# Mutating a nanobody against a Paenibacillus helix-turn-helix regulator

The target was a helix-turn-helix transcriptional regulator from Paenibacillus: MNLDTSKFEIDCVESISEVLHFLSGKWTFLVITELLKGPQRFNQLRRNLGNLNTKGLTDTLRNLEEHQMIKRTVFPTVPVTVEYSITEKGLAFSEVFQKINHWKHEWDSPHSTPITPRNEQTQRTEPQ

The starting nanobody, numbered sequentially along its chain: QWQLVESGGGLVQAGGSLRLSCTASGFTIDDHTMGWYRQTAGNEREWVAFILWGDLTLYADSVKGRFTISRDNAKNTVYLQMNSLKPEDTAVYYCAAQDSYLDLDEENFQYWGQGTPVTVSS

Predicted complex (target, then binder):
């Protein structure tokens, strides 16, 4: 049984490694998923994440902003309000999470089937 | 262990200018939100200007166009350039700092200076 490894070129490994490094933050995934629900202020986000410590949330938001996964929007309220929201880049990343989740459920099922090394012809009508 | 020290306050005629300075020790300002507040006797402190990470600046409506906040990370110092001063700008000016990304409510500012008085005579 030969796995098709041609898709794991050196550039692919480096790109995926950068993403995995970026995601290695303890709270990074949870903050992304919370902001997918909509824009939030710092204390709102902190409360919605179970009152995680201020430094942890600050470091996570800095990391996400540096990678253009979130943006901040300033509102001229009294006091001035800053909200954090997912960017188009961050929103697109949700599909990656869905594939990770699908992979996990597929292999953690008690009746999971082994992955076939070739495209098997299956008579399947794609529901859409 | 941390400290914010303001300087540059004083007496100035209406229409004049002053530049306030605030030097930090015990933490690095480049990863903080820095701000200026002011307080007149018998009133609550009010926001004047913020400089956020990435040097995004915000101003209260009452000072917009007249005041400029800036910083020099190498000197660990934030400035407030106050031009076209009015008697209404008379107050004690406080430098303040918070970790980046926090809400900008006054209660979230962790570090405060002792204040520098500014008097604008008519």
């Amino acid at each position: 049984m030969n796995l098709d490894t041609s898709k794991f070129e050196i550039d692919c490994v480096e790109s995926i490694s950068e993403v995995l490094h970026f995601l290695s933050g303890k709270w990074t995934f949870l903050v992304i998923t919370e902001l997918l629900k909509g824009p939030q202020r710092f204390n709102q986000l902190r409360r919605n994440l179970g009152n995680l410590n201020t430094k942890g949330l600050t470091d996570t938001l800095r990391n996400l902003e540096e990678h253009q996964m979130i943006k901040r929007t300033v509102f001229p309220t009294v006091p001035v309000t800053v909200e954090y929201s997912i960017t188009e880049k961050g929103l697109a990343f949700s599909e990656v999470f869905q594939k990770i989740n699908h992979w996990k459920h597929e292999w953690d099922s008690p009746h999971s089937t082994p992955i076939t090394p070739r495209n098997e012809q299956t008579q399947r009508t794609e529901p859409q | 262990q941390w400290q914010l020290v303001e300087s540059g306050g004083g007496l100035v005629q209406a229409g004049g200018s002053l530049r306030l300075s605030c030097t930090a020790s015990g933490f690095t300002i480049d990863d903080h939100t820095m701000g200026w507040y002011r307080q007149t006797a018998g009133n609550e402190r009010e926001w004047v200007a913020f400089i956020l990470w990435g040097d995004l600046t915000l101003y209260a409506d009452s000072v917009k166009g007249r005041f400029t906040i800036s910083r020099d990370n190498a000197k660990n110092t934030v400035y407030l350039q106050m031009n076209s001063l009015k008697p209404e700008d008379t107050a004690v000016y406080y430098c303040a700092a918070q970790d980046s990304y926090l809400d900008l409510d006054e209660e979230n500012f962790q570090y405060w200076g002792q204040g520098t008085p500014v008097t604008v005579s008519s």

Every structure and binding effect described here was predicted by computer rather than measured.

## D105K

Replacing aspartate 105 in the nanobody's CDR3 loop with lysine made predicted affinity fall sharply. D105 had only grazed the target's R41 and P79, yet the mutant had no reliable binding pose. A positive charge beside that arginine may have been repelled.

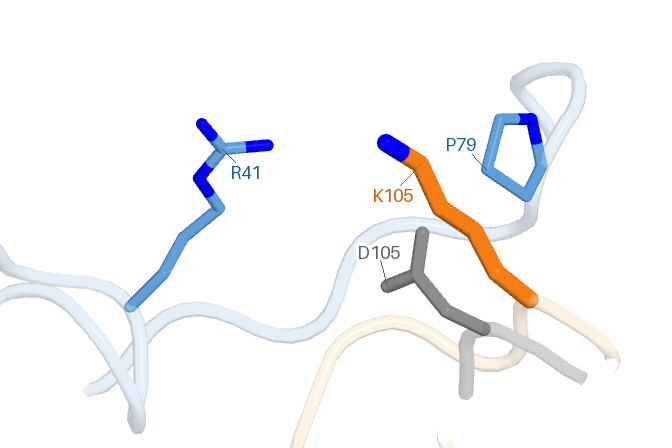
D105K beside R41 and P79, with the old side chain in gray, the new one in orange and target residues in blue. These views use one predicted model apiece and draw its polar contacts as dashes; the text goes by what most predictions agree on, which may be fewer bonds.

## G54H

Histidine in place of glycine 54 in CDR2 left predicted affinity about level, and the mutation was not kept. The glycine had brushed the target's R72, while the histidine found no lasting partner. Contacts shifted elsewhere to no net benefit: nanobody L56 reached target V74, for example, while nanobody Y101 left target F42.

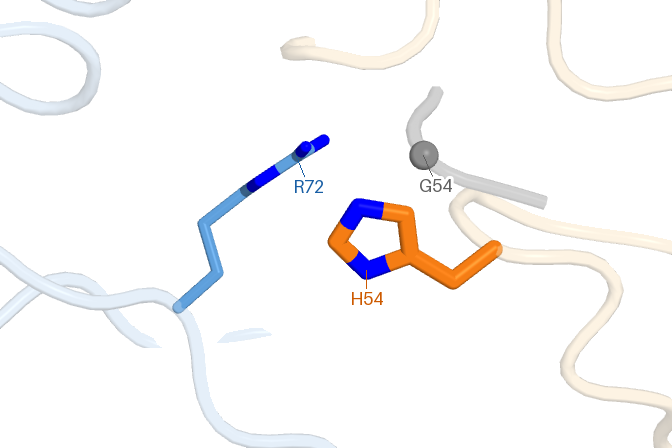
G54H next to the target's R72.

## D105G

With glycine at CDR3 position 105, predicted affinity rose, and this mutant became the working design. The faint contact with the target's R41 disappeared and the one with P79 remained, which does not explain the gain. Glycine may have let the loop bend more comfortably. Since the negative charge was dispensable, lysine's problem was probably what it added.

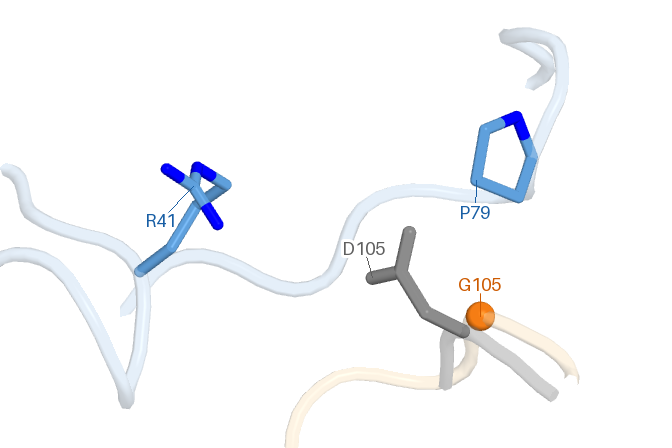
D105G with the target's R41 and P79.

## L52M

Changing CDR2 leucine 52 to methionine sent predicted affinity far down. L52 had made only glancing contact with the target's R72 and V82, so the contacts do not explain why the mutant could not be placed with confidence. Both side chains are hydrophobic, but leucine's branched shape may have supported the loop.

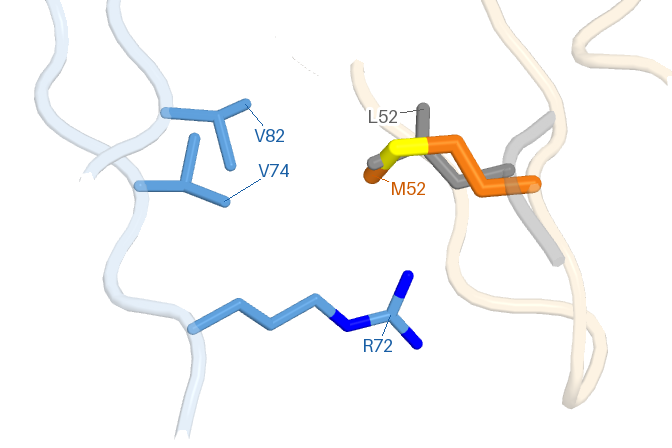
L52M laid onto the earlier pose, with the target's R72, V74 and V82.

## Y101L

Predicted affinity fell steeply when CDR3 tyrosine 101 became leucine. Y101 had nestled among the target's F42, T58, L61, R62, E65 and Y84, with a hydrogen bond to E65 and a backbone hydrogen bond to Y84. The mutant had no convincing pose, probably because leucine lacks both the ring to fill that space and the hydroxyl to reach the glutamate.

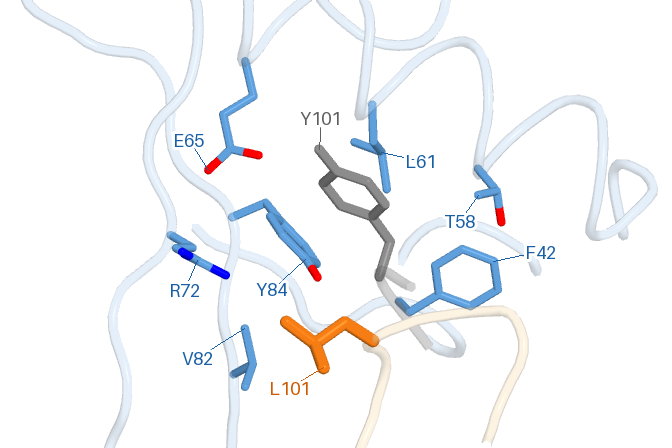
Y101L laid onto the earlier pose, among target residues including F42, L61, E65 and Y84.

## D103M

Methionine at CDR3 position 103 caused a large fall in predicted affinity. The original aspartate had formed a salt bridge with the target's R41 and hydrogen bonds to the backbone of F42 and N43, as well as to the N43 side chain. Methionine is uncharged and a poor hydrogen bond acceptor, which likely explains why no dependable pose emerged.

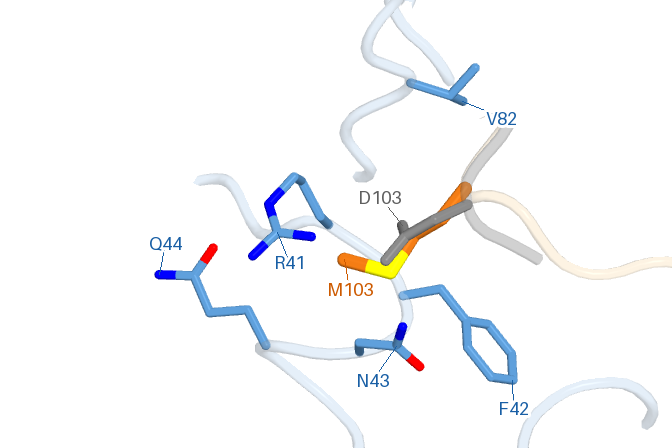
D103M laid onto the earlier pose, near the target's R41, F42 and N43.

## L58M

Swapping CDR2 leucine 58 for methionine lowered predicted affinity. The leucine had rested against the target's V74, whereas methionine lay against V80. Elsewhere, nanobody D99 gained a salt bridge to target R62, but nanobody W53 lost its hydrogen bond to target E65 and its packing against Y84. The flexible chain seems to have merely traded hydrophobic partners while unsettling other contacts.

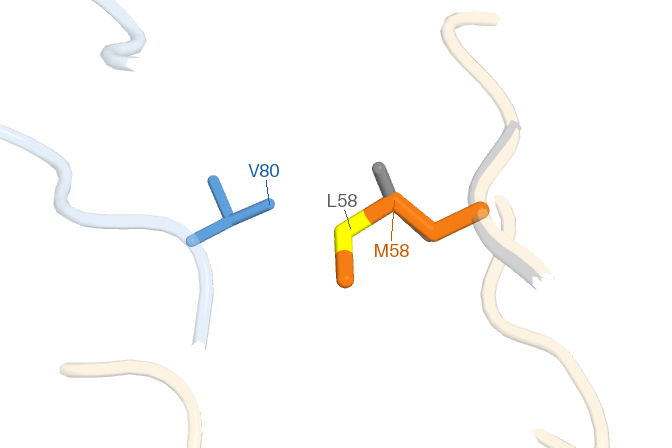
L58M and the target's V80, with the old binder laid onto the new pose.

## L52E

Glutamate at CDR2 position 52 cut predicted affinity severely. Where leucine had lightly met the target's R72 and V82, the mutant yielded no trustworthy pose. An acid might seem a natural partner for that arginine, but the cost of placing a charge near hydrophobic surface may have outweighed any attraction.

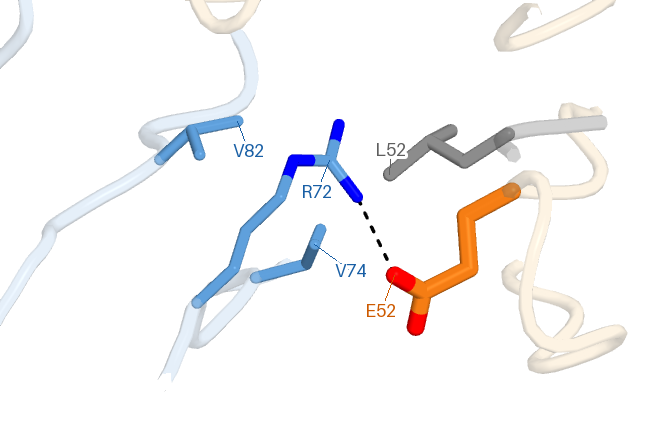
L52E with the target's R72, V74 and V82.

## L102Y

When CDR3 leucine 102 became tyrosine, predicted affinity dropped a long way. L102 had sat against the target's F42 and T54, and the mutant's placement was uncertain. Aromatic rings can pair well with phenylalanine, but this one was perhaps too large for the available space.

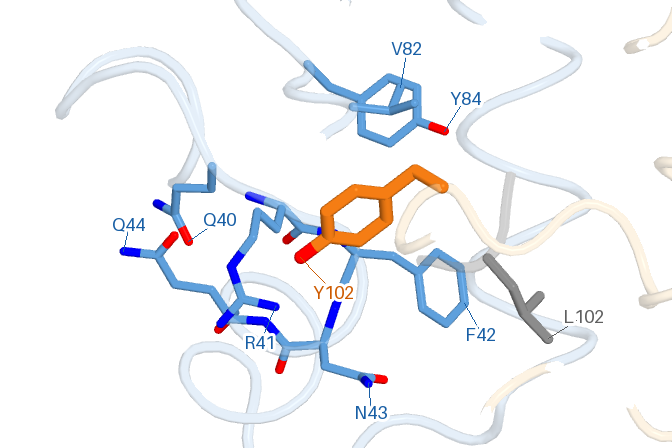
L102Y laid onto the earlier pose, with target residues including R41, F42, N43 and Y84.

## L52D

Putting aspartate at CDR2 position 52 brought predicted affinity down heavily. Leucine's slight contacts with the target's R72 and V82 again gave way to an unreliable pose. Because neutral methionine had fared badly too, charge alone cannot account for the pattern, and a need for leucine's shape is the more plausible reading.

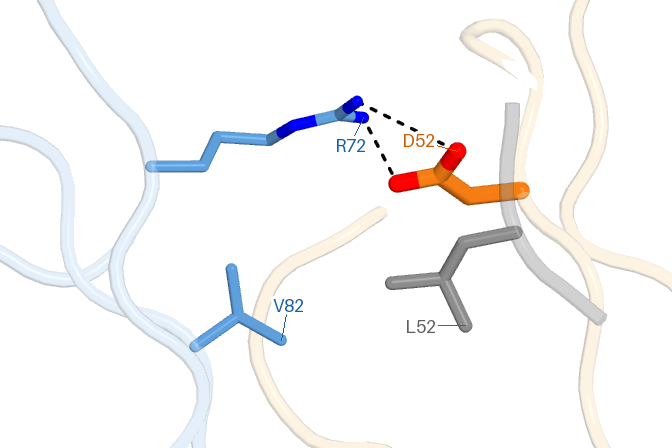
L52D beside the target's R72 and V82.

## N108D

Turning CDR3 asparagine 108 into aspartate raised predicted affinity, and the mutation joined D105G in the working design. A marginal contact with the target's N43 became a hydrogen bond, plausibly because a carboxylate is a stronger acceptor than an amide.

CDR2 also resettled, which may have contributed. Nanobody L52 now packed against target V74, and nanobody W53 against V74 and V82, although W53 gave up its hydrogen bonds with target E65 and R72 and its contact with Y84.

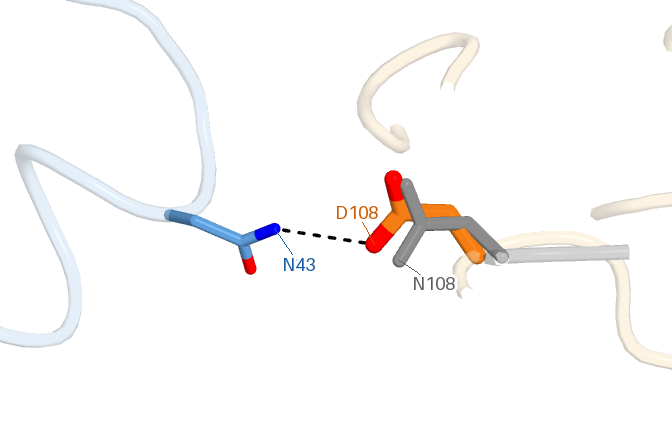
N108D and the target's N43.

## S100N

Predicted affinity hardly moved when CDR3 serine 100 became asparagine, so the working design kept serine. S100 had held the target's R72 through both backbone and side-chain hydrogen bonds. Asparagine retained only the backbone bond, suggesting that the side-chain bond added little.

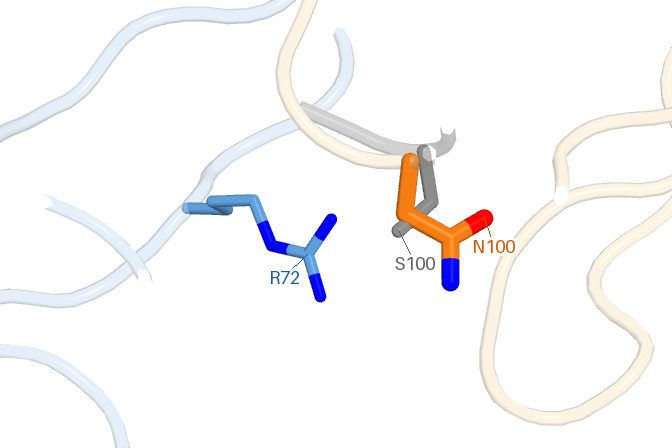
S100N next to the target's R72.

## L102G

Trimming CDR3 leucine 102 to glycine made predicted affinity plunge. Firm packing against the target's F42 and T54 dwindled to light contact with F42 and V82. The pose shifted, and nanobody D99 lost its salt bridge to target R62. Together with the tyrosine result, this suggested a space best filled by a medium-sized hydrophobic side chain.

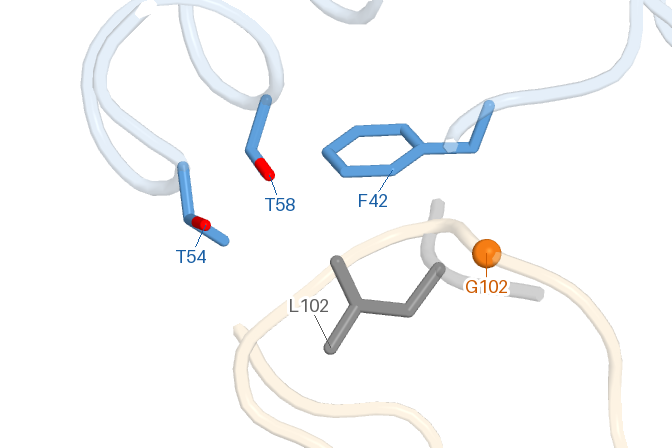
L102G with the target's F42, T54 and T58.

## L58F

Phenylalanine at CDR2 position 58 lifted predicted affinity and was added to the working design. By this stage the leucine had been leaning on the target's V80, whereas the ring spanned V74, P76 and V80. The nanobody's framework residue W47 lost its own contact with that last valine. A broad, rigid ring apparently covered this hydrophobic patch better than leucine or methionine did.

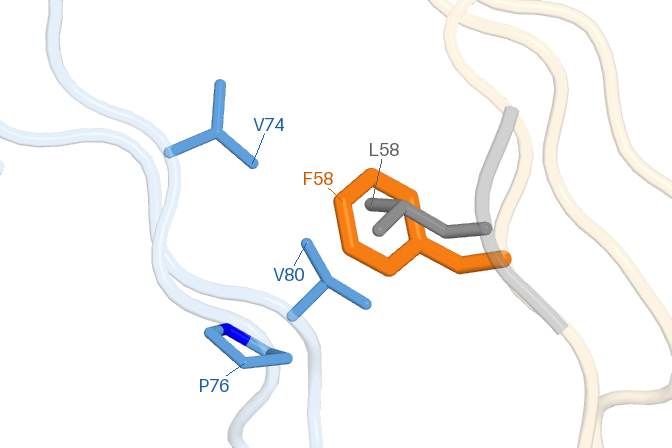
L58F against the target's V74, P76 and V80.

## L102G in the L58F background

Glycine was tried again at CDR3 position 102, now with F58 present, and predicted affinity fell far below that of the working design. Leucine's hold on the target's F42 and T54 was again reduced to a brush with F42 and V82. As the pose moved, nanobody L52 and W53 lost their packing against target V74. The added ring in CDR2 evidently could not compensate.

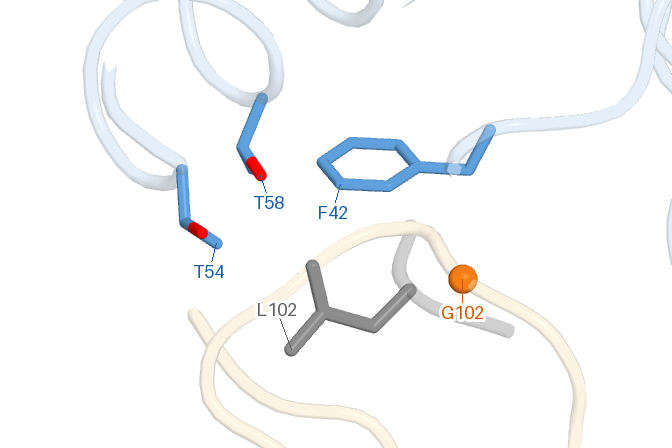
L102G shown with target residues F42, T54 and T58.

## D99G

Exchanging CDR3 aspartate 99 for glycine produced a steep fall in predicted affinity. D99 had formed a salt bridge with the target's R62, and the mutant had no well-defined pose. Losing that charge pair was the likely cause, though a looser loop may also have mattered.

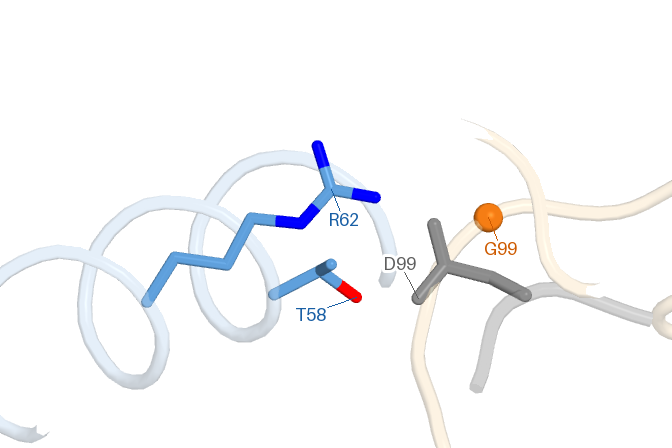
D99G near the target's T58 and R62.

## D105G+N108D+L58F

The best design carried D105G+N108D+L58F, with a confidently modelled interface and predicted affinity far above the starting nanobody's.

Its sequence was: QWQLVESGGGLVQAGGSLRLSCTASGFTIDDHTMGWYRQTAGNEREWVAFILWGDLTFYADSVKGRFTISRDNAKNTVYLQMNSLKPEDTAVYYCAAQDSYLDLGEEDFQYWGQGTPVTVSS

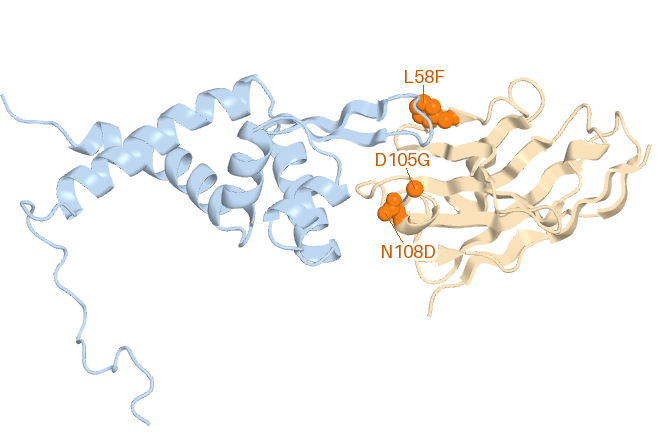
The final complex, with the target in pale blue, the nanobody in pale orange and the side chains changed from the start as orange spheres.

## What this target wants from a binder

The predictions favored a CDR3 anchored by four residues: an acid at 99 for the target's R62, tyrosine at 101 for the pocket around L61, E65 and Y84, leucine at 102 for F42 and T54, and aspartate at 103 for F42 and N43. Aspartate at binder position 108 added a hydrogen bond to target N43, and glycine was preferred at 105.

In CDR2, they favored hydrophobic cover for the target's V74, P76, V80 and V82, particularly leucine at 52 and phenylalanine at 58, with the nanobody's F50, W53 and L56 alongside.

They argued against lysine at binder position 105, methionine or an acid at 52, methionine at 58, leucine at 101, a much larger or smaller residue at 102, and removing the acids at 99 or 103. Light contact was no guarantee that a position could be changed freely.